# Minibinder mutations at a helical face of a pentraxin fusion protein-like target

The target was a pentraxin fusion protein-like sequence from Xenopus laevis, possibly a single domain of the full protein. Its site centered on a helix near the C terminus, with exposed hydrophobic side chains flanked by charged ones.

Target sequence: LFFLYLYIIEVNVARLGVASQSSTYNLDPMPGPDRAIDGSKQVNFYSHPCSHTSGDFEPWWRLDLKKSYMVKSVVIVNRMDCCSERLKGAQVHVGYSESNDNLLCGTITDVSQAIITLHCNWMEGRYVSVVIPGHKEFLSLCEVQRRGDWLNRTLELVHKLEYGVGI

Starting design, a 78-residue minibinder: PSEEEELQEMKKEFRMRLAILKERVSELKASKEFVETAQEVVQIFEDKMKEPEEIDMEEMIRAMAILQRMFELVARNQ

This is the structural model for those sequences.
Amino acid sequence: LFFLYLYIIEVNVARLGVASQSSTYNLDPMPGPDRAIDGSKQVNFYSHPCSHTSGDFEPWWRLDLKKSYMVKSVVIVNRMDCCSERLKGAQVHVGYSESNDNLLCGTITDVSQAIITLHCNWMEGRYVSVVIPGHKEFLSLCEVQRRGDWLNRTLELVHKLEYGVGI
Amino acid sequence: PSEEEELQEMKKEFRMRLAILKERVSELKASKEFVETAQEVVQIFEDKMKEPEEIDMEEMIRAMAILQRMFELVARNQ
């Protein structure tokens, strides 16, 4: 019985996994996949770089959580200094595969606000991915947070009280 | 009663029971590590209850079950 840990939205989740993406746009400083999990919610790319692919067909970004979690929601911070419409139609997936065939958590349909929450209804998985399907595009993500479930943290602590070890 | 009315009643009950648990943990004569861990559970619950409108029925049901388990653990370790 595993639940996502709920952390305050401001909490950096970079320690929870390893990010990768389909390619990295050639800029200095490099907008690598770890930019999406560095804890910054800045939406101006030139003030603080986001992750950014090249113009791939079906660009993707993926987080390996290193073990299975129950995912209640995924929070995405979109770039807003330009190009926010690029993310419209992007799909978020949760599952156990390193490919884009995991279960669909949701599709980004409204990019009018920088902060986008997708409710994954407790999907279980090791991988969280974002993909723009069906065409060439740039994928840029200023922050991605897996919402930690406060109940999972309390369950972990209760298990420690009962057995003297973490889950 | 509607589902929303049931949820609000559960939140009231949870707050009342959480306050009781907090008091029992403060009086507990268990190891420092046990007491500190129990206090962390109480603190997480208290912090979450500061924004109660963000807690849905499924979460509240699960929270009540965890709270009940805490009462059982505290009672065994008096």
């Amino acid at each position: 019985l595993f639940f996502l840990y709920l952390y305050i939205i401001e909490v950096n989740v970079a320690r929870l996994g390893v990010a990768s993406q389909s390619s990295t746009y050639n800029l200095d400083p490099m907008p690598g996949p770890d930019r999406a999990i560095d804890g910054s919610k800045q939406v101006n790319f030139y003030s603080h770089p986001c992750s950014h692919t090249s113009g791939d067909f079906e660009p993707w970004w993926r987080l390996d959580l290193k073990k299975s979690y129950m995912v209640k929601s995924v929070v995405i911070v979109n770039r807003m200094d330009c190009c926010s419409e690029r993310l419209k139609g992007a799909q978020v997936h949760v599952g156990y595969s390193e490919s884009n065939d995991n279960l669909l958590c949701g599709t980004i349909t409204d990019v009018s606000q920088a902060i986008i929450t997708l409710h994954c209804n407790w999907m279980e998985g090791r991988y969280v991915s974002v993909v723009i399907p069906g065409h060439k595009e740039f994928l840029s993500l200023c922050e991605v947070q897996r919402r930690g479930d406060w109940l999972n943290r309390t369950l972990e602590l209760v298990h420690k009280l009962e057995y003297g070890v973490g889950i | 009663p509607s589902e929303e009315e049931e949820l609000q009643e559960m939140k009231k009950e949870f707050r009342m029971r959480l306050a009781i648990l907090k008091e029992r943990v403060s009086e507990l004569k268990a190891s420092k590590e046990f007491v500190e861990t129990a206090q962390e559970v109480v603190q997480i619950f208290e912090d979450k209850m500061k924004e109660p409108e963000e807690i849905d029925m499924e979460e509240m049901i699960r929270a009540m079950a965890i709270l009940q388990r805490m009462f059982e653990l505290v009672a065994r370790n008096q």

All structures and binding outcomes here were predicted from modeled interfaces, and none was measured.

At the start, binder helices 2 and 3 covered target W150, L151, T154, L155, L157, V158 and L161. Binder E40 formed a salt bridge with target R153, and binder R69 formed one with target E162. Each trial mutated the best design so far and was ranked against it.

## Helices 2 and 3 around target W150 and L151

Trial 1 made K48R in binder helix 2, where the lysine packed against target W150. The ranking was essentially unchanged, and the starting design was retained. Arginine lay against the same tryptophan, suggesting that either long, basic side chain could cover the ring.

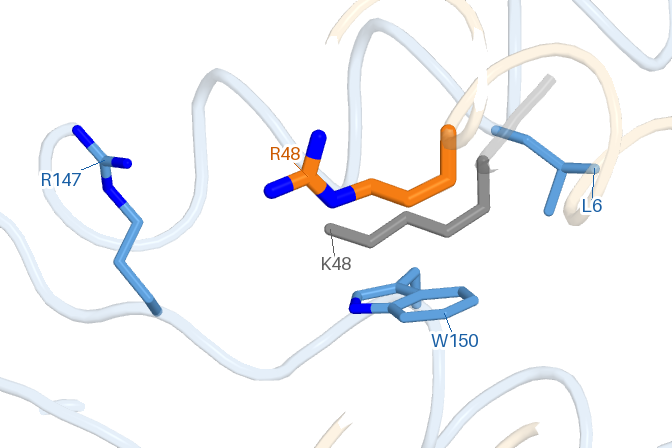
Binder mutation K48R near target L6, R147 and W150, with the old side chain in gray, the new one in orange and target residues in blue. Only one of the repeated predictions is pictured each time, with dashes for its possible hydrogen bonds; the text counts only contacts that most of the models share.

Trial 2 introduced D47N in helix 2, replacing an aspartate that had no stable target contact. The mutation was computed to be favorable and was carried forward. Asparagine only grazed target E124, while binder E33 gained packing on target K160 and binder E59 formed a salt bridge with target K67. Removing a negative charge near E124 may have relieved repulsion.

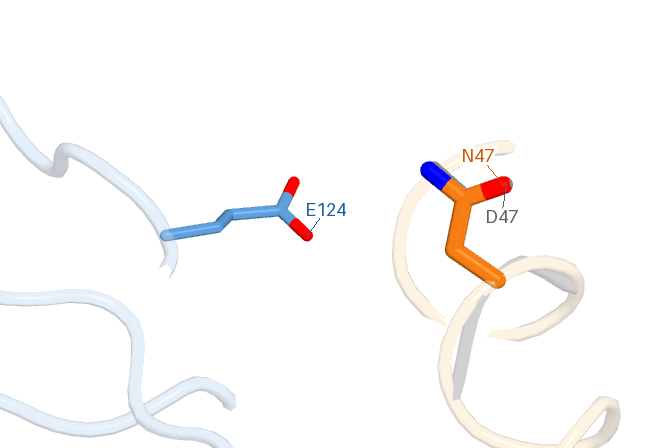
D47N beside target E124, with the old binder laid onto the new pose.

Trial 3 repeated K48R in the design carrying N47, where the lysine both packed on target W150 and hydrogen-bonded to the backbone of target S68. This variant ranked lower and was dropped. Arginine kept the tryptophan contact but lost the hydrogen bond, a plausible cost that had not applied in trial 1.

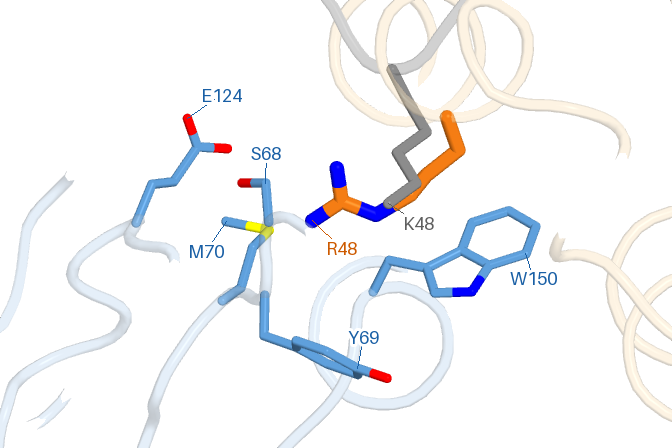
K48R with target S68, Y69, M70, E124 and W150.

Trial 4 placed R62M in helix 3, at an arginine that packed on target L151. The change was computed to be unfavorable and was not kept. Methionine touched target L151 and W122, but the binder shifted. Binder D56 and E58 found new partners, whereas binder I44 lost target M70 and binder E54 lost target K67. The added hydrophobic contact apparently did not compensate for the altered pose.

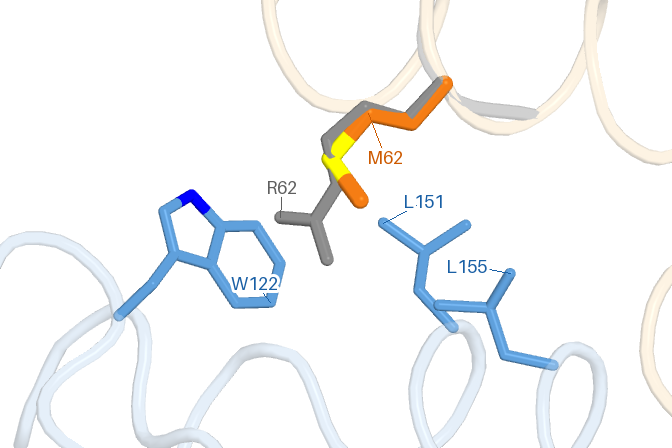
R62M near target W122, L151 and L155, with the old binder laid onto the new pose.

Trial 5 combined R62M with A63N in helix 3, where the original residues packed on target L151 and W150, respectively. The pair ranked far lower and was discarded. M62 again reached target W122 and L151, and N63 touched W150, but binder V41 and I44 both lost target T154, and I44 also lost target M70. The drop exceeded that of R62M alone, suggesting that the larger, polar residue at 63 fitted poorly in this combination.

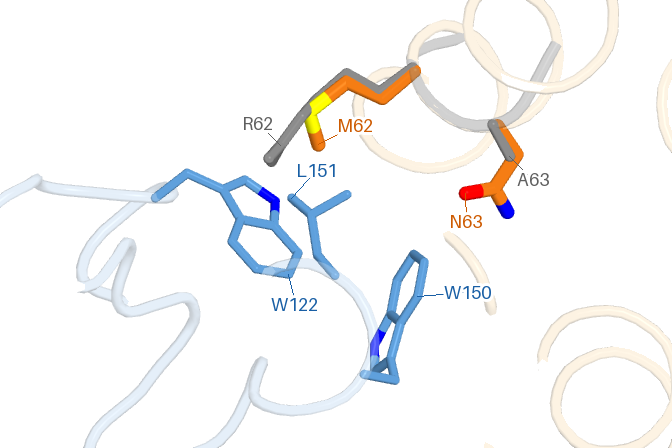
R62M and A63N with target W122, W150 and L151, the old binder laid onto the new pose.

Trial 6 paired K48M with R62N, replacing the lysine that contacted target S68 and W150 and the arginine on target L151. Together they were computed to be strongly unfavorable, and neither was kept. M48 still packed on W150 but could not make the side-chain hydrogen bond, and the short N62 only brushed W150 and L151. The pose moved, with binder V41, I44 and E54 losing contacts. Either mutation could have contributed.

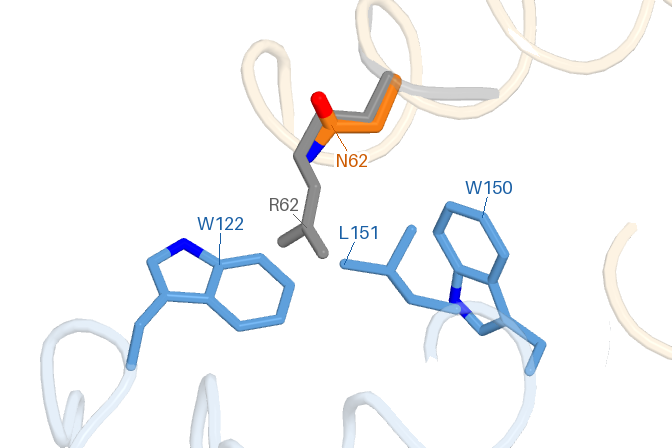
R62N near target W122, W150 and L151, with the old binder laid onto the new pose.

## Helix 1, the helical contact face and the connecting loop

Trial 7 made S26E in helix 1, at a serine with no persistent target contact. The ranking held level, so the mutation was not adopted. Glutamate found no partner either, as expected for a position outside the interface.

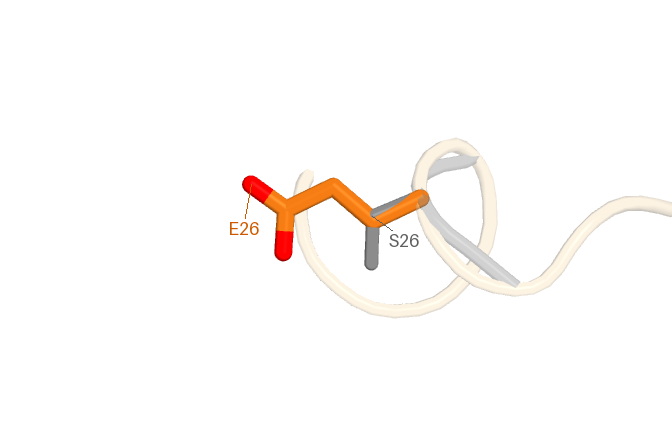
S26E, with the old binder laid onto the new pose and no target residue close enough to be drawn.

In trial 8, F45A removed a helix 2 ring that packed on target W150 and T154. The computed effect was neutral, and F45 was retained. Alanine scarcely reached W150, and binder I55 and I66 lost packing on target W150 and L155, respectively. The contacts did not explain why these losses were tolerated.

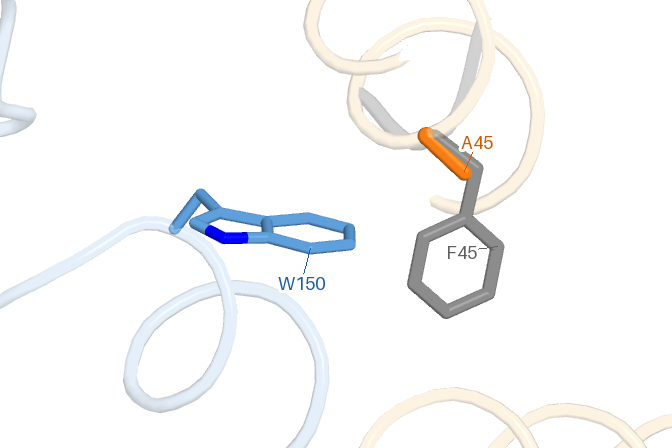
F45A beside target W150, with the old binder laid onto the new pose.

Trial 9 joined F34L in helix 2 with A63S in helix 3, at residues that packed on target L161 and W150, respectively. The variant ranked about the same and was set aside. Leucine preserved the hydrophobic contact with L161, while serine lightly touched W150 and L151. New packing by binder E59 and R69 may have offset the lost contact between binder V41 and target T154.

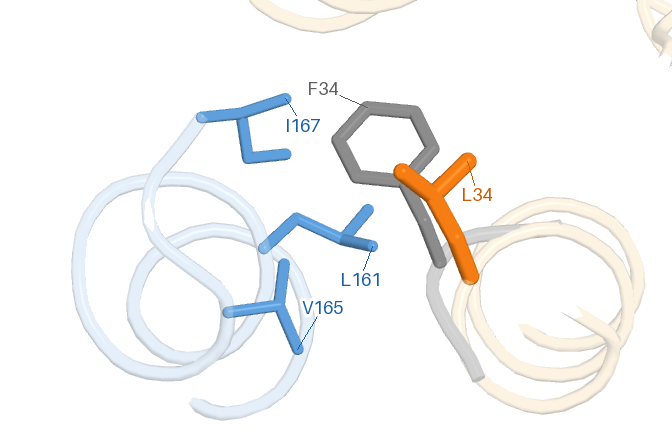
F34L with target L161, V165 and I167.

Trial 10 introduced E54L in the loop between helices 2 and 3. The glutamate packed on target K67, bonded to it through the binder backbone, and hydrogen-bonded to the backbone of target S68. No appreciable change was computed, and E54 stayed. Leucine lost the S68 bond but kept both K67 contacts, which evidently did not require an acidic side chain.

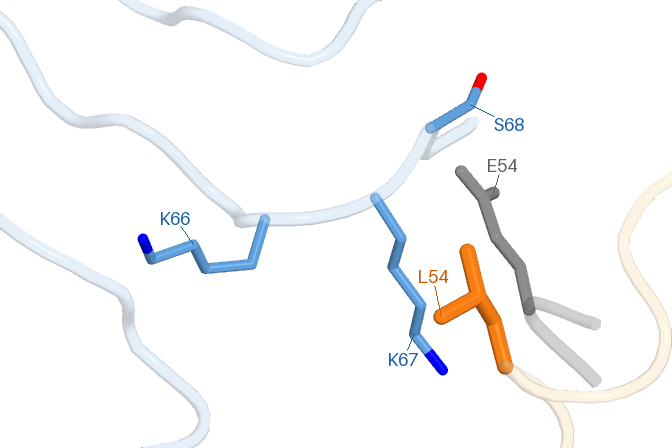
E54L with target K66, K67 and S68.

Trial 11 combined K48R and A63N. Both original residues packed on target W150, and the lysine also bonded to the backbone of target S68. The pair ranked higher and became the best design so far. R48 covered W150 and hydrogen-bonded to S68, whereas N63 had no stable target contact. Binder N47 now packed on and hydrogen-bonded to target E124, and binder A38 reached target L161, although binder E33, V41 and F45 each lost packing. Since K48R alone had ranked lower in this background, the gain probably depended on the pairing, but A63N was never tested by itself.

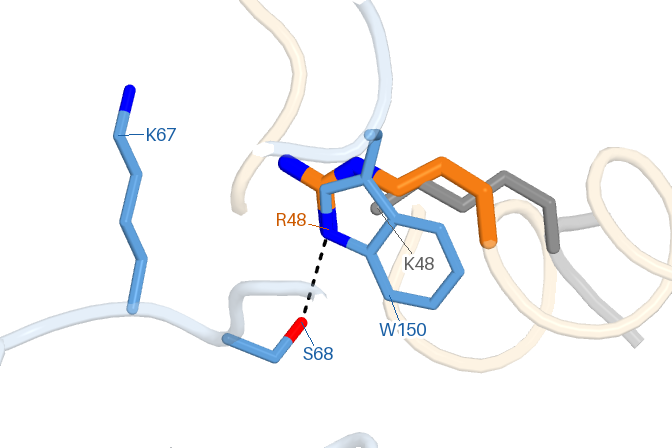
K48R with target K67, S68 and W150.

## The middle of helix 2 and the surrounding rim

Trial 12 made I44V in helix 2 and I66M in helix 3. I44 packed among target M70, W150, R153 and T154, while I66 only skimmed target L151, T154 and V158. This combination was computed to be markedly unfavorable and was rejected. Valine retained only W150, and methionine packed on target L151, T154 and L155. The binder shifted, separating its N47 from target E124 and bringing its R48 near the like-charged target K72. Reduced bulk at 44, added reach at 66, or both may have displaced it.

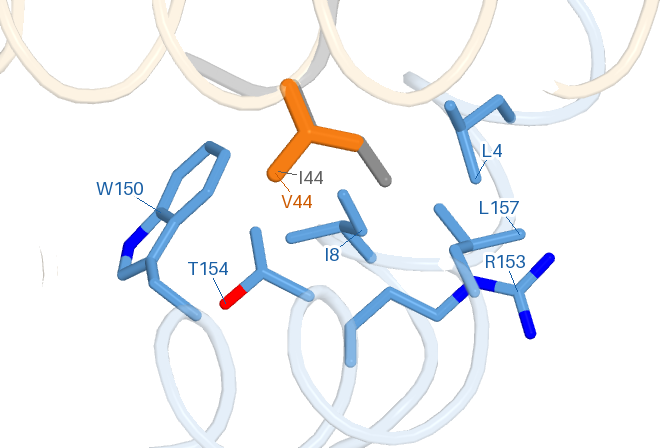
I44V with target L4, I8, W150, R153, T154 and L157, the old binder laid onto the new pose.

Trial 13 paired R48Q with R62F. R48 contacted target S68 and W150, and R62 packed on target Y5 and L151. The design ranked much lower and was not pursued. Glutamine lost the S68 bond and hardly touched W150, while phenylalanine packed on target W122 and L151. In the shifted pose, binder I44 lost target M70 and T154, and binder N47 lost its bond to target E124. The drift of position 62 toward W122 resembled that with R62M, although the two mutations could not be separated.

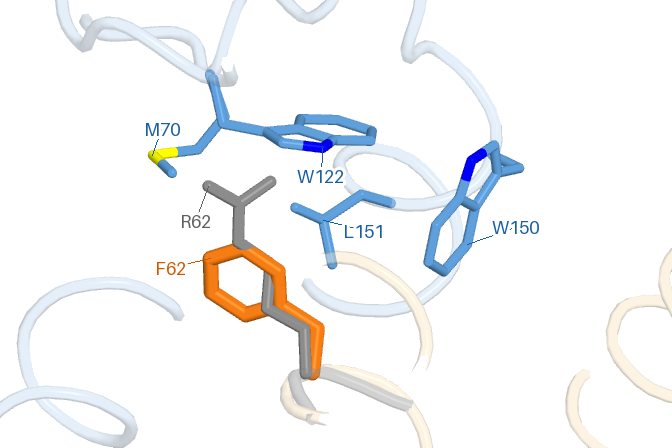
R62F with target M70, W122, W150 and L151, the old binder laid onto the new pose.

Trial 14 tested I44A alone, at the isoleucine lying among target M70, W150, R153 and T154. A large unfavorable effect was computed, and I44 was kept. Alanine made only marginal contact with T154. The pose changed, and binder N47 lost target E124 and W150, despite new packing by binder V41 and F45. The bulk of isoleucine probably seated helix 2 and held its neighbors in register.

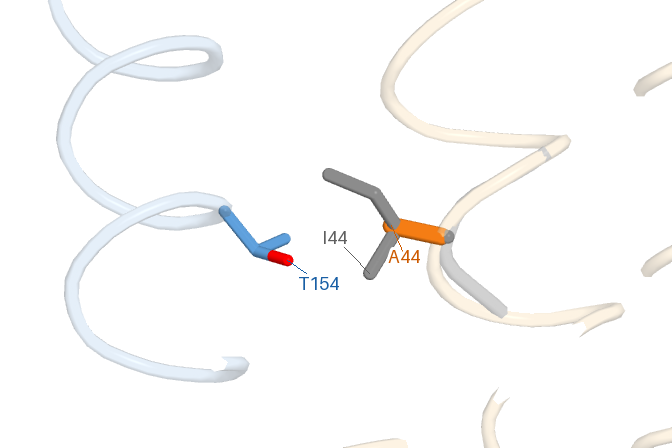
I44A near target T154, with the old binder laid onto the new pose.

Trial 15 made E40D in helix 2, shortening a glutamate that formed a salt bridge with target R153 and packed on target L157. It ranked far below the best design so far and was discarded. Aspartate lost the bridge and only grazed L157, and binder I44 lost target T154. With the charge preserved, the missing methylene was the likely cause.

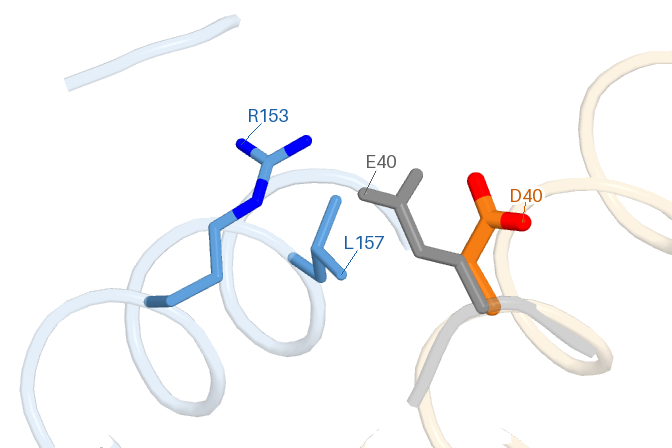
E40D with target R153 and L157.

Trial 16 placed E51R in the loop after helix 2, where the glutamate lightly touched target S68. The mutation was computed to be favorable and was adopted. Arginine packed on target Y96 and hydrogen-bonded to it. Its length and hydrogen-bond donors probably let it engage a tyrosine that glutamate had not contacted.

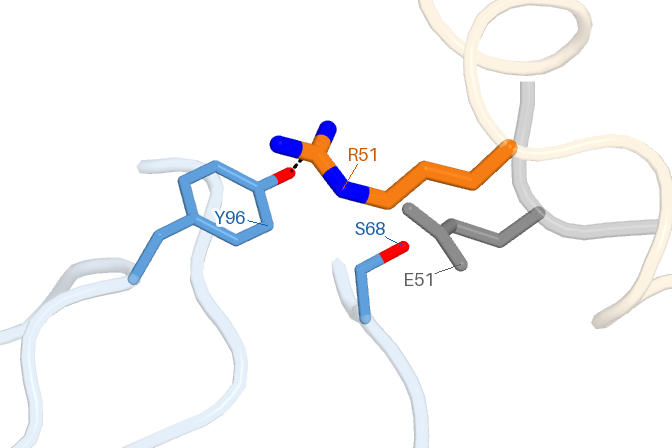
E51R with target S68 and Y96.

## The interface as a whole

The best design overall carried D47N, K48R, E51R and A63N. It ranked far higher than the starting design, and its interface was predicted with confidence.

Final design: PSEEEELQEMKKEFRMRLAILKERVSELKASKEFVETAQEVVQIFENRMKRPEEIDMEEMIRNMAILQRMFELVARNQ

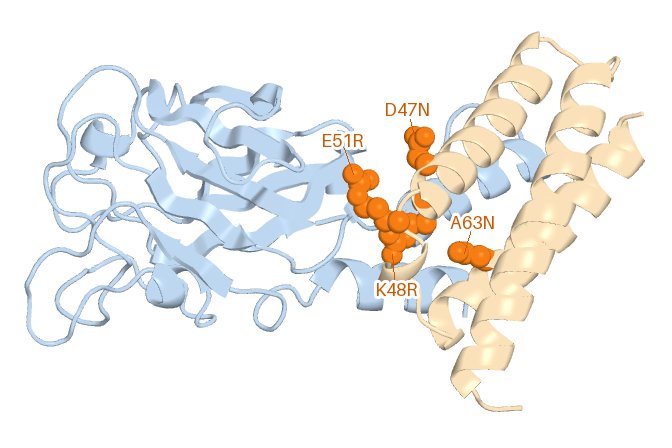
The final complex, with the target in pale blue, the binder in pale orange and side chains that differ from the start as orange spheres.

The predictions favored a bulky aliphatic residue at binder position 44, filling the space among target M70, W150, R153 and T154, and a glutamate at 40, long enough to reach target R153. Arginine was preferred at 62, against target Y5 and L151, as every variant replacing it ranked lower. Binder F34, T37, V41, M70 and L73 lined the rest of the target helix and R69 paired with target E162, though most of these went untested.

At the rim, the models favored a neutral amide at binder 47 beside target E124, an arginine at 51 against target Y96, and a long basic residue at 48 that covered target W150 and bonded to S68. Arginine at 48 was favorable only together with N63. Binder positions 26, 34, 45 and 54 tolerated the substitutions tried. The predictions argued against shortening 40 or 44, restoring an acid at 47 or 51, and placing hydrophobic residues at 62 that reached toward target W122.